# Tuning an antibody Fv against a carrier domain, one side chain at a time

The landmark of this site is a serine at the start of a helix, between an aspartate and an isoleucine. The target is a carrier domain-containing protein, and the sequence here may be just one domain of it. All structures and binding outcomes below are computer predictions, and none comes from an assay.

Target sequence: MNDLEKELAALMIGELNLEDIQLDALTADTPLYGEGFGLDSIDILEVALLISKKYGFELRSGDPDNQKIFASLGSLAAYVAEHRTR

Starting Fv: VH: EVQLVQSGAEVKKPGSSVKVSCKASGGDSLKYWISWVRQAPGQGLEWMGAILMVLYLINYAQKFQGRVTITADESTSTAYMELSSLRSEDTAVYYCARDINADASPGYWGQGTLVTVSS VL: NFMLTQPHSVSESPGKTVTISCTRSSGSFDDKYLQWYQQRPGSAPTTVIYEANKRLSGVPDRFSGSIDSSSNSASLTISGLKTEDEADYYCQSLDSKHQRVIFGGGTKLTVL

Backbone model:
């Protein structure tokens, strides 16, 4: 995992109280929902708000491209790296 | 209250496609998964896939990968399921269902849409 | 992937208690991801039990759900059986690894 992927993983674990997730077991391919992070739809929406606020960008509601963004830890990190303003 | 209203029954020929709509209202439904579940005559329930409309996240059952396309229009709170290359064994009632607790498990069910595939 | 196995049919007299089983082929049940549906003939399914033992609003308290971890089976129990309880009943769980909904084969309940 690169530095941003580690930062995002730690942020999600801390802010969502994901006590069952071991950071050293994560990879860039770890899914955000399902057996990976196991986020439900409310958790995913909280992640969307958190990253938008912390990194200074907005996600479009109902955009099909969001499926690519939220697929895995690595895809989320890549999007943040490309669009962050802070 | 949560309501799911589906489009009307359809009769299709083998090899064609069908697109069923599901309009969700109430209960902030854009933030919950909408599943598609079918039931052939006299058979059990079979999950096809689900969509989270607010973020446009889609998950497909492996059996239907490549034949089913799930889409949505967030502005009308409507999900769509399109099944292609229809065969007689695709004759079924097609249900949409919204989850209760954001986990994709069906909770609130639509009325069903009968799709009949016949020559 | 796992499978959920239900008996094909069960029957019992009005006023009695019936239990419908749902056995998972591999892995353990998670009570968070266990639902029961009722489907009367010609109707859409309705949710009776979610999260293993919680009744959906409007469901009578004579419906209850449980998990027996020693046998890796779930149960829907209906006490005080009424003729309107005659329906098909489905259990459902989630394969969280692949985020897939898995249904049992269904059980036809006859109230005689």

Numbering is sequential along each chain, not by an antibody scheme. In the starting model, that serine, target Ser41, is surrounded by heavy Lys31, Trp33, Leu52 and Ala102. CDR-H2 also reaches target Ile44, Leu45, Phe70 and the stretch from Ser61 to Gln67. Each variant is compared with the parent sequence, meaning the best design so far.

## Heavy p.Met53Pro

Heavy Met53, in CDR-H2, only grazes target Gly62. If p.Met53Pro is engineered into this binder, the target is predicted to find it a far looser partner. No reliable pose emerges. Since methionine makes so little contact, the likely problem is the backbone: proline restricts it and removes an amide hydrogen, which could distort the loop.

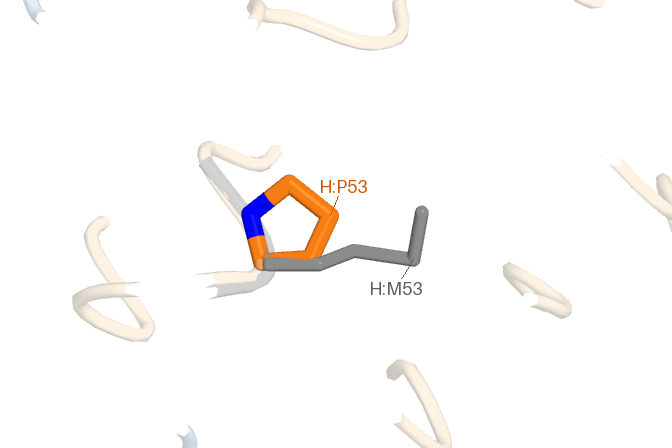
Heavy p.Met53Pro, with the old side chain gray and the new one orange; target residues, blue in the close-ups, are too distant to appear here. These views use one predicted model apiece and draw its polar contacts as dashes; only those that persist from model to model count as bonds in the text.

## Heavy p.Tyr56Asn

Heavy Tyr56 lies against target Gly62, Asp63 and Pro64. According to the structural model, p.Tyr56Asn decreases binding to the target. The variant cannot be placed with confidence, so its contacts are unknown. A short amide probably cannot cover the surface that the ring does.

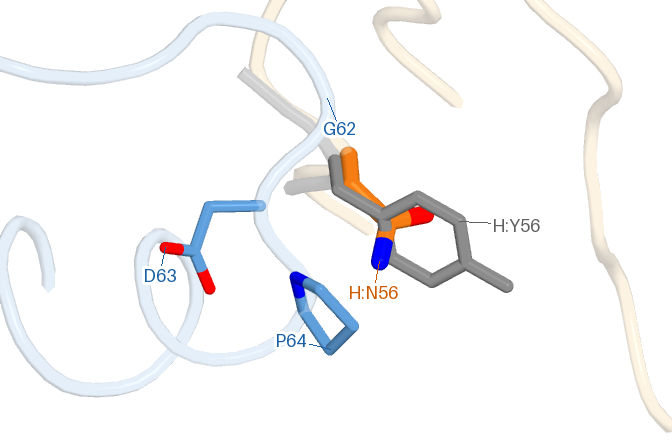
Heavy p.Tyr56Asn beside target Gly62, Asp63 and Pro64.

## Heavy p.Leu55Gln

Heavy Leu55 nestles against target Leu45, Asn66 and Phe70, with a backbone hydrogen bond to Asn66. If p.Leu55Gln is made, predicted binding is poorer. Again there is no trustworthy pose. Leucine suits this largely hydrophobic patch, whereas glutamine would presumably give up water without finding enough polar partners.

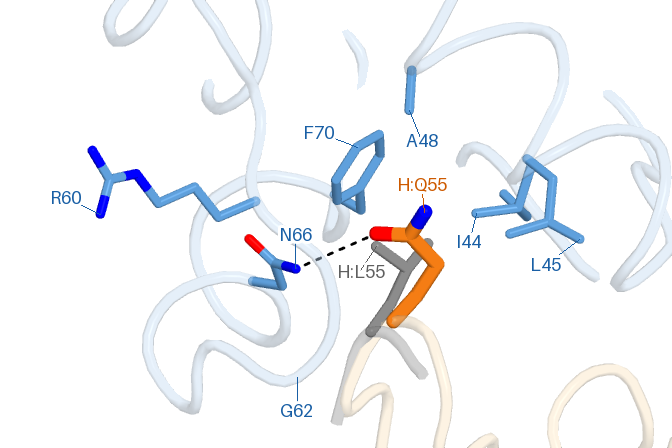
Heavy p.Leu55Gln among target residues including Ile44, Leu45, Asn66 and Phe70.

## Heavy p.Leu52Phe

Heavy Leu52 rests on target Ser41. Owing to p.Leu52Phe, the modelled complex strengthens, and the change enters the parent sequence.

Phenylalanine touches the same serine, which gains hydrogen bonds with heavy Trp33 and the heavy Ala102 backbone. Heavy Asn59 now meets target Tyr33, while heavy Lys31, Val54 and Leu55 lose backbone hydrogen bonds to target Ser41, Ser61 and Asn66, respectively. The larger ring may seat the loops better around the serine.

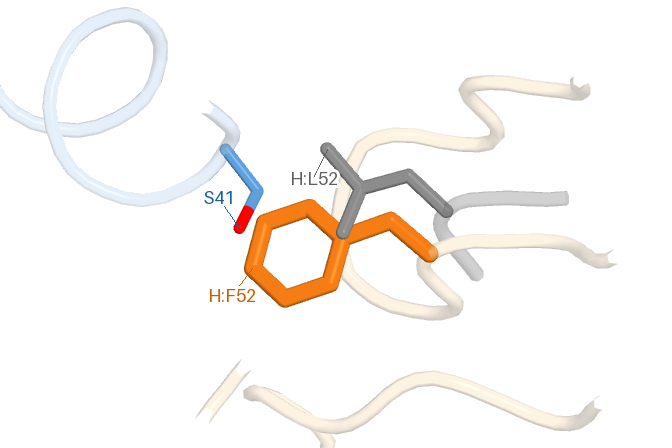
Heavy p.Leu52Phe next to target Ser41.

## Heavy p.Ala104Tyr

Heavy Ala104, in CDR-H3, has no consistent contact with the target. With p.Ala104Tyr in place, predicted binding falls sharply. Tyrosine finds no lasting partner either, while heavy Asn59 loses target Tyr33 and light His98 loses its packing and hydrogen bond with target Glu35. The extra bulk may displace neighbouring loops.

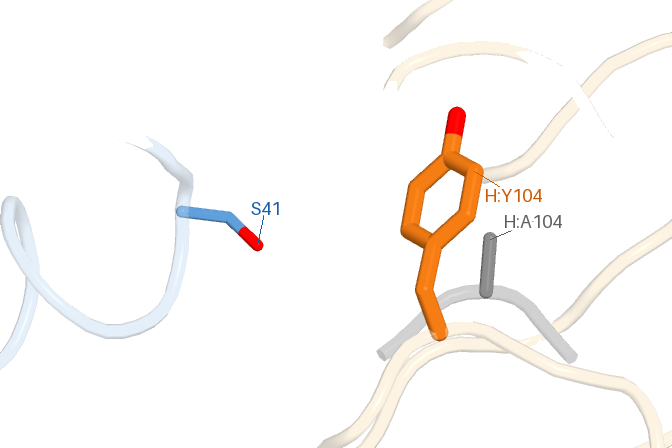
Heavy p.Ala104Tyr near target Ser41, with the old binder superposed on the new pose.

## Heavy p.Trp33Phe

Heavy Trp33, in CDR-H1, touches target Tyr33 and Ser41 and hydrogen-bonds to the serine. If p.Trp33Phe is engineered in, the target is expected to find the binder an essentially unchanged partner.

Phenylalanine still covers target Ser41, but without the hydrogen bond or the contact with target Tyr33. This suggests that an aromatic face matters more here than the bond. The parent sequence keeps tryptophan.

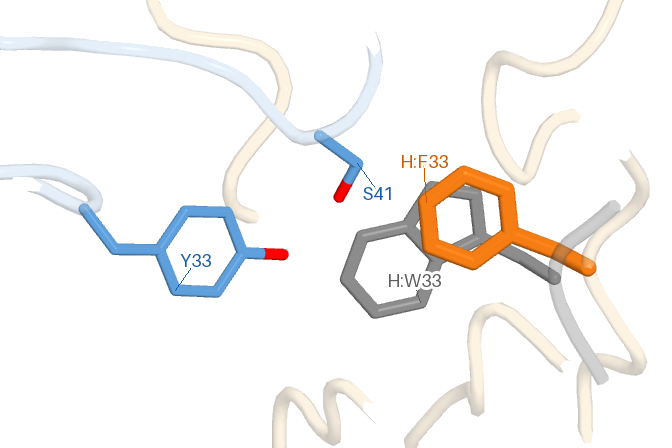
Heavy p.Trp33Phe with target Tyr33 and Ser41.

## Heavy p.Leu57Tyr

In the current parent sequence, heavy Leu57 leans on target Ile44. According to the structural model, p.Leu57Tyr decreases binding. Tyrosine contacts target Tyr33 and Gln67 instead, and heavy Asn59 loses its packing against that same Tyr33. The ring may be competing with a neighbour for space.

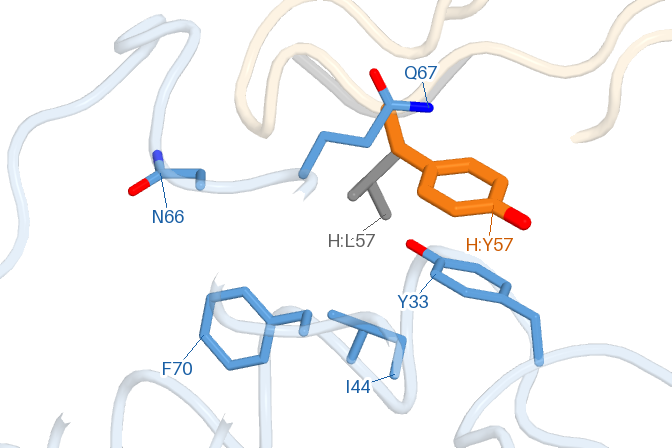
Heavy p.Leu57Tyr with target Tyr33, Ile44, Asn66, Gln67 and Phe70.

## Heavy p.Leu30Ser

Heavy Leu30, in CDR-H1, makes no persistent target contact. If p.Leu30Ser is made, binding is predicted to be better, and the change is carried forward.

Serine makes no persistent contact either, and heavy Ile58 stops touching target Gln67, so contacts do not explain the gain. A small polar residue may simply suit this loop position better than a greasy one.

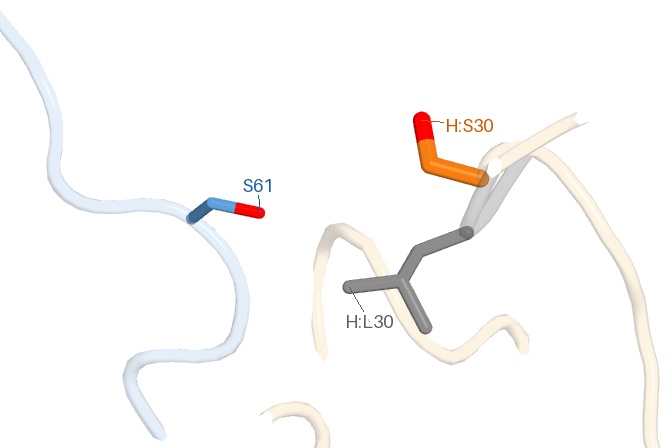
Heavy p.Leu30Ser near target Ser61.

## Heavy p.Ser29Phe

Heavy Ser29 also lacks a regular partner on the target. Owing to p.Ser29Phe, the predicted complex strengthens, and this variant becomes the parent sequence.

Phenylalanine does not engage the target, but CDR-H2 contacts shift. Heavy Val54 gains packing on target Ser61 and a backbone hydrogen bond to target Asn66, and heavy Leu55 reaches target Leu59. Heavy Tyr56 leaves target Gly62, and heavy Asn59 loses a hydrogen bond to target Tyr33. Many heavy chains bury a phenylalanine here beneath CDR-H1, so better loop support is a plausible cause.

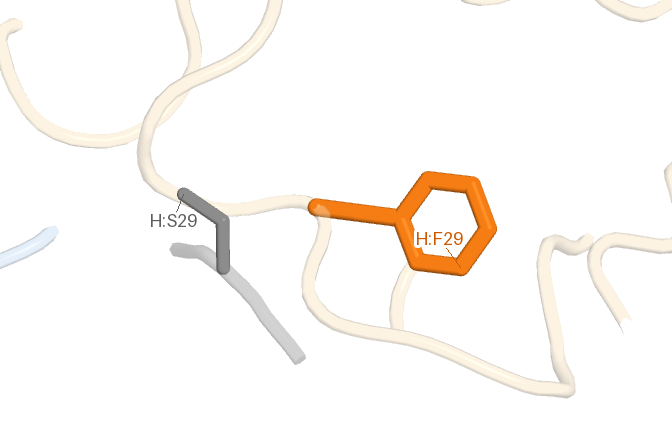
Heavy p.Ser29Phe, with the old binder superposed on the new pose and no target residue near enough to draw.

## Heavy p.Tyr56Ile

Heavy Tyr56 now spans target Asp63, Pro64 and Gln67. With p.Tyr56Ile in place, computed binding falls steeply. Isoleucine touches target Gly62, Asp63 and Pro64 but misses Gln67, and the contacts that heavy Val54 and Leu55 have just gained disappear. A shorter, branched side chain seems to seat the loop differently.

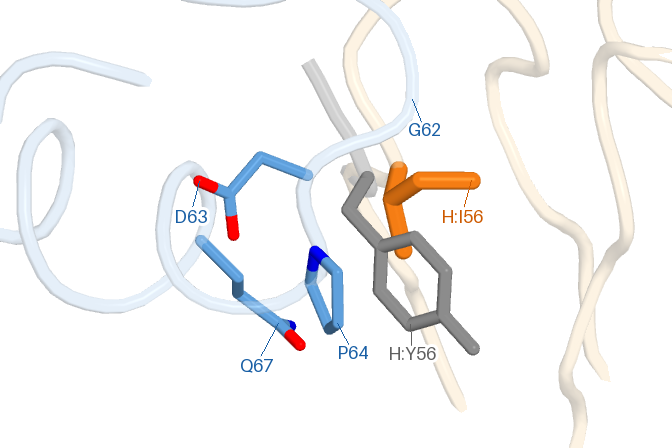
Heavy p.Tyr56Ile with target Gly62, Asp63, Pro64 and Gln67.

## Heavy p.Val54Ala

Heavy Val54 touches target Leu45 and Ser61, and its backbone hydrogen-bonds to target Gly62 and Asn66. If p.Val54Ala is engineered in, the target is predicted to find the binder about as tight a partner as before.

Alanine loses the packing but keeps both bonds. Heavy Phe52 picks up target Leu45, and the heavy Leu55 and Tyr56 backbones bond to target Gln67, which may compensate. Valine stays in the parent sequence.

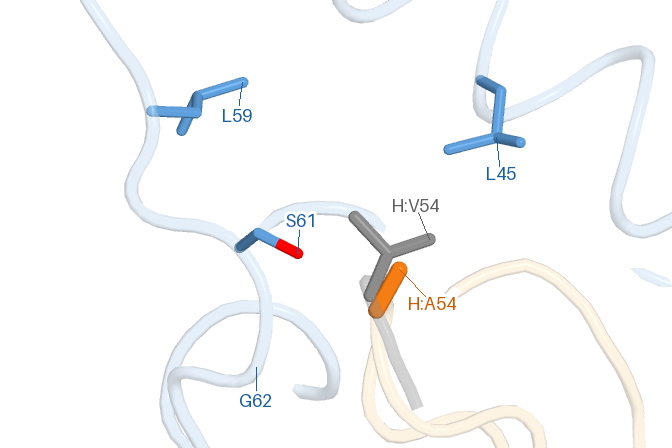
Heavy p.Val54Ala with target Leu45, Leu59, Ser61 and Gly62.

## Heavy p.Tyr56Phe

This change removes only the hydroxyl from heavy Tyr56, which sits against target Asp63, Pro64 and Gln67. According to the structural model, p.Tyr56Phe greatly decreases binding.

The ring keeps target Asp63 and Pro64 but loses Gln67, and heavy Leu55 slips off target Leu59. The hydroxyl has no modelled hydrogen bond to the target, so it may act through reach or loop positioning. The contacts only partly explain so large a drop.

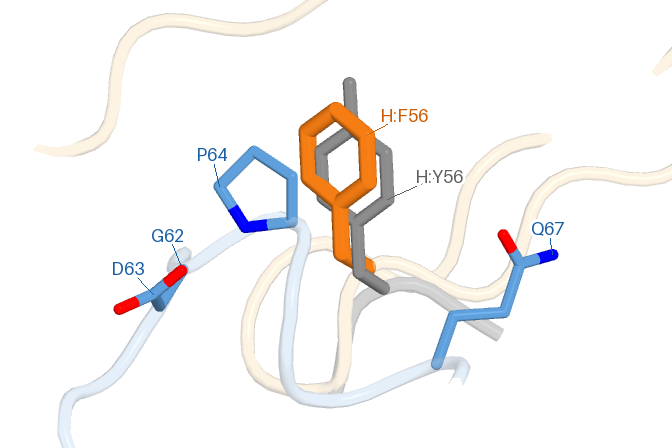
Heavy p.Tyr56Phe beside target Gly62, Asp63, Pro64 and Gln67.

## Heavy p.Leu57Phe

Heavy Leu57 by now rests against target Ser41. If p.Leu57Phe is made, binding is expected to be poorer. Phenylalanine trades the serine for target Tyr33, Ile44, Gln67 and Phe70, while light Gln99 loses its hydrogen bond to target Tyr33 and heavy Leu55 loses target Leu59. As with tyrosine here, a ring touches more of the target but apparently disturbs its neighbours.

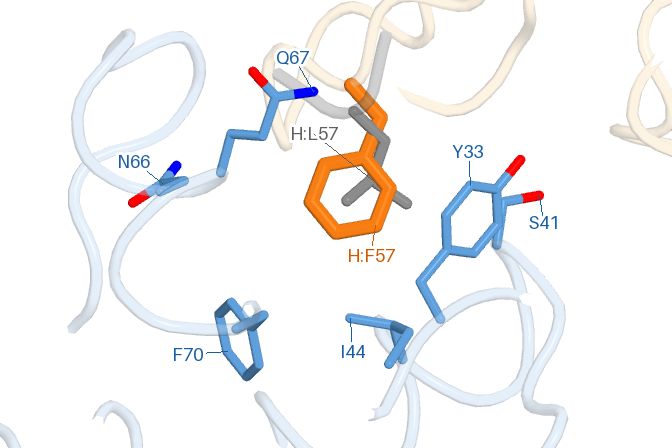
Heavy p.Leu57Phe among target residues including Tyr33, Ser41, Ile44, Gln67 and Phe70.

## Heavy p.Trp33Pro

Heavy Trp33 covers target Tyr33 and Ser41 and hydrogen-bonds to the latter. Owing to p.Trp33Pro, the computed complex weakens severely. No dependable pose is found. Proline removes the aromatic surface and may also strain the backbone at the end of CDR-H1, and this variant cannot separate those effects.

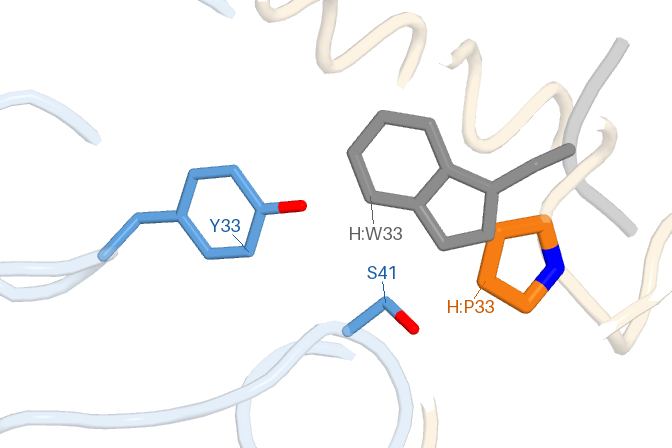
Heavy p.Trp33Pro near target Tyr33 and Ser41.

## Heavy p.Tyr56Met

Here a flexible chain replaces the heavy Tyr56 ring that lies across target Asp63, Pro64 and Gln67. With p.Tyr56Met in place, predicted binding falls a long way. Methionine holds only target Pro64, and heavy Leu55 again loses target Leu59. Hydrophobic bulk alone appears to be no substitute for a flat ring with a polar tip.

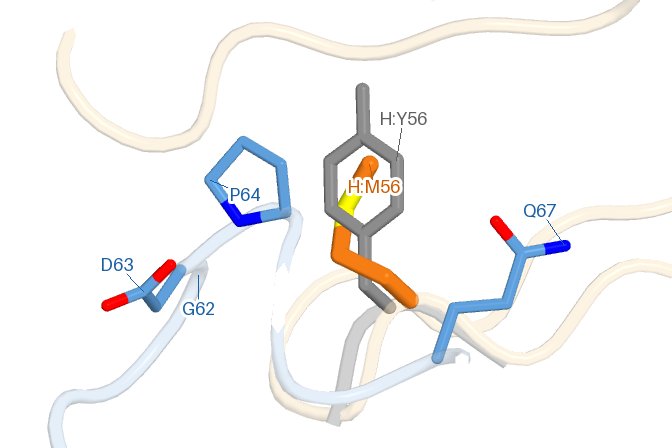
Heavy p.Tyr56Met with target Gly62, Asp63, Pro64 and Gln67.

## Light p.Gln99Gly

Light Gln99, in CDR-L3, lies against target Tyr33 and hydrogen-bonds to it. If p.Gln99Gly is engineered in, the target is predicted to find the binder a much looser partner. Glycine hardly reaches the tyrosine, and a new hydrogen bond to it from heavy Asn59 does not make up the loss. The missing side chain is the likely cause, perhaps along with a floppier loop.

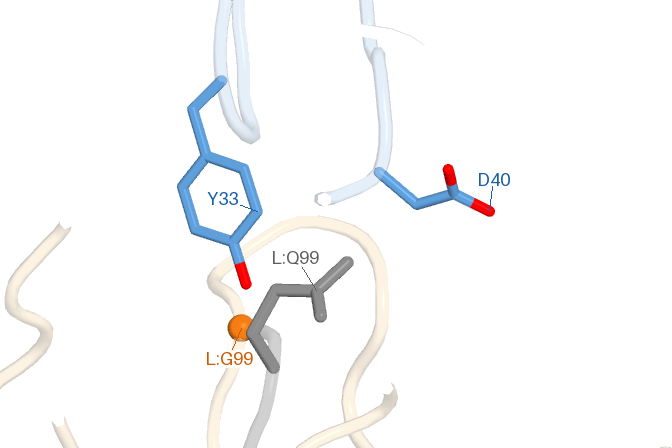
Light p.Gln99Gly with target Tyr33 and Asp40.

## Heavy p.Trp33Gln

Heavy Trp33 offers both ring packing, against target Tyr33 and Ser41, and a hydrogen bond to that serine. According to the structural model, p.Trp33Gln strongly decreases binding.

Glutamine keeps the bond but loses the packing, and heavy Lys31 and Val54 come away from target Leu45. Phenylalanine, which keeps a ring without the bond, is tolerated in an earlier parent sequence, so aromatic packing is probably this position's main job.

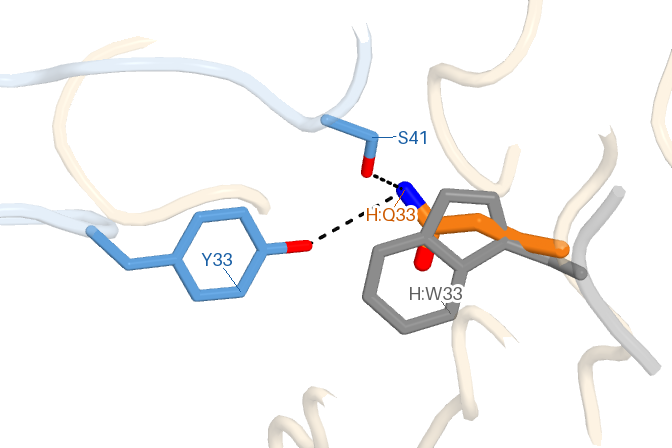
Heavy p.Trp33Gln beside target Tyr33 and Ser41.

## Heavy p.Ser30Asp

Heavy Ser30 just brushes target Ser61. If p.Ser30Asp is made, modelled binding is poorer. Aspartate makes the same faint contact, and heavy Asn59 gains a hydrogen bond to target Tyr33, neither of which explains the decline. A negative charge may be unwelcome near this acidic target, and serine's advantage over leucine as well suggests a preference for something small and neutral.

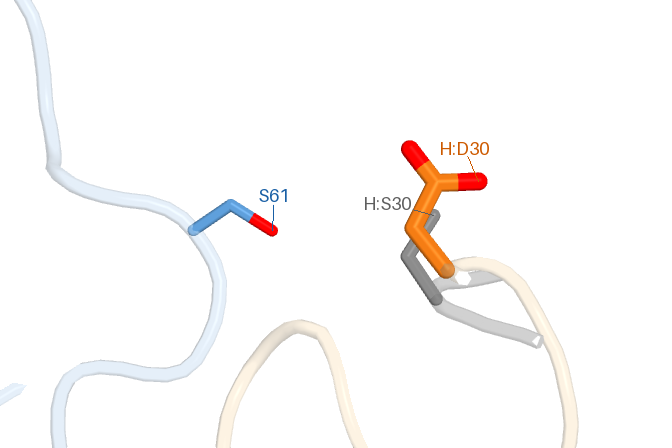
Heavy p.Ser30Asp near target Ser61.

## The resulting design: heavy p.Ser29Phe + p.Leu30Ser + p.Leu52Phe

The best design overall carries these three changes and the original light chain. It is predicted to bind far better than the starting Fv, and its interface is modelled with confidence.

Final Fv: VH: EVQLVQSGAEVKKPGSSVKVSCKASGGDFSKYWISWVRQAPGQGLEWMGAIFMVLYLINYAQKFQGRVTITADESTSTAYMELSSLRSEDTAVYYCARDINADASPGYWGQGTLVTVSS VL: NFMLTQPHSVSESPGKTVTISCTRSSGSFDDKYLQWYQQRPGSAPTTVIYEANKRLSGVPDRFSGSIDSSSNSASLTISGLKTEDEADYYCQSLDSKHQRVIFGGGTKLTVL

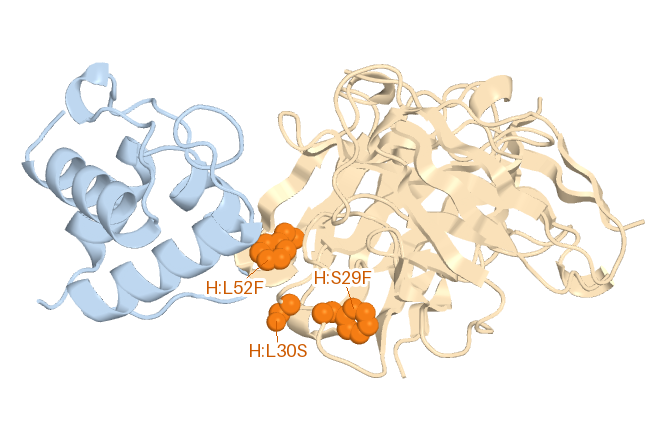
The whole final complex, with the target pale blue, the binder pale orange and the side chains that differ from the start as orange spheres.

## What this target wants from a binder

The predictions favor aromatic side chains around target Ser41: phenylalanine at heavy 52 and tryptophan or phenylalanine at heavy 33, with the heavy Ala102 backbone supplying a hydrogen bond in the final model. They favor leucine at heavy 55 for the hydrophobic patch of target Ile44, Leu45, Leu59 and Phe70, and glutamine at light 99 against target Tyr33. At heavy 56, facing target Asp63, Pro64 and Gln67, tyrosine beats every replacement tried, even phenylalanine. Heavy 54 bonds through its backbone and accepts valine or alanine.

Behind the interface, the models prefer phenylalanine at heavy 29 and serine at heavy 30, probably for loop support. They disfavor proline at heavy 33 or 53, glutamine at heavy 33 or 55, aromatic rings at heavy 57, tyrosine at heavy 104, aspartate at heavy 30 and glycine at light 99.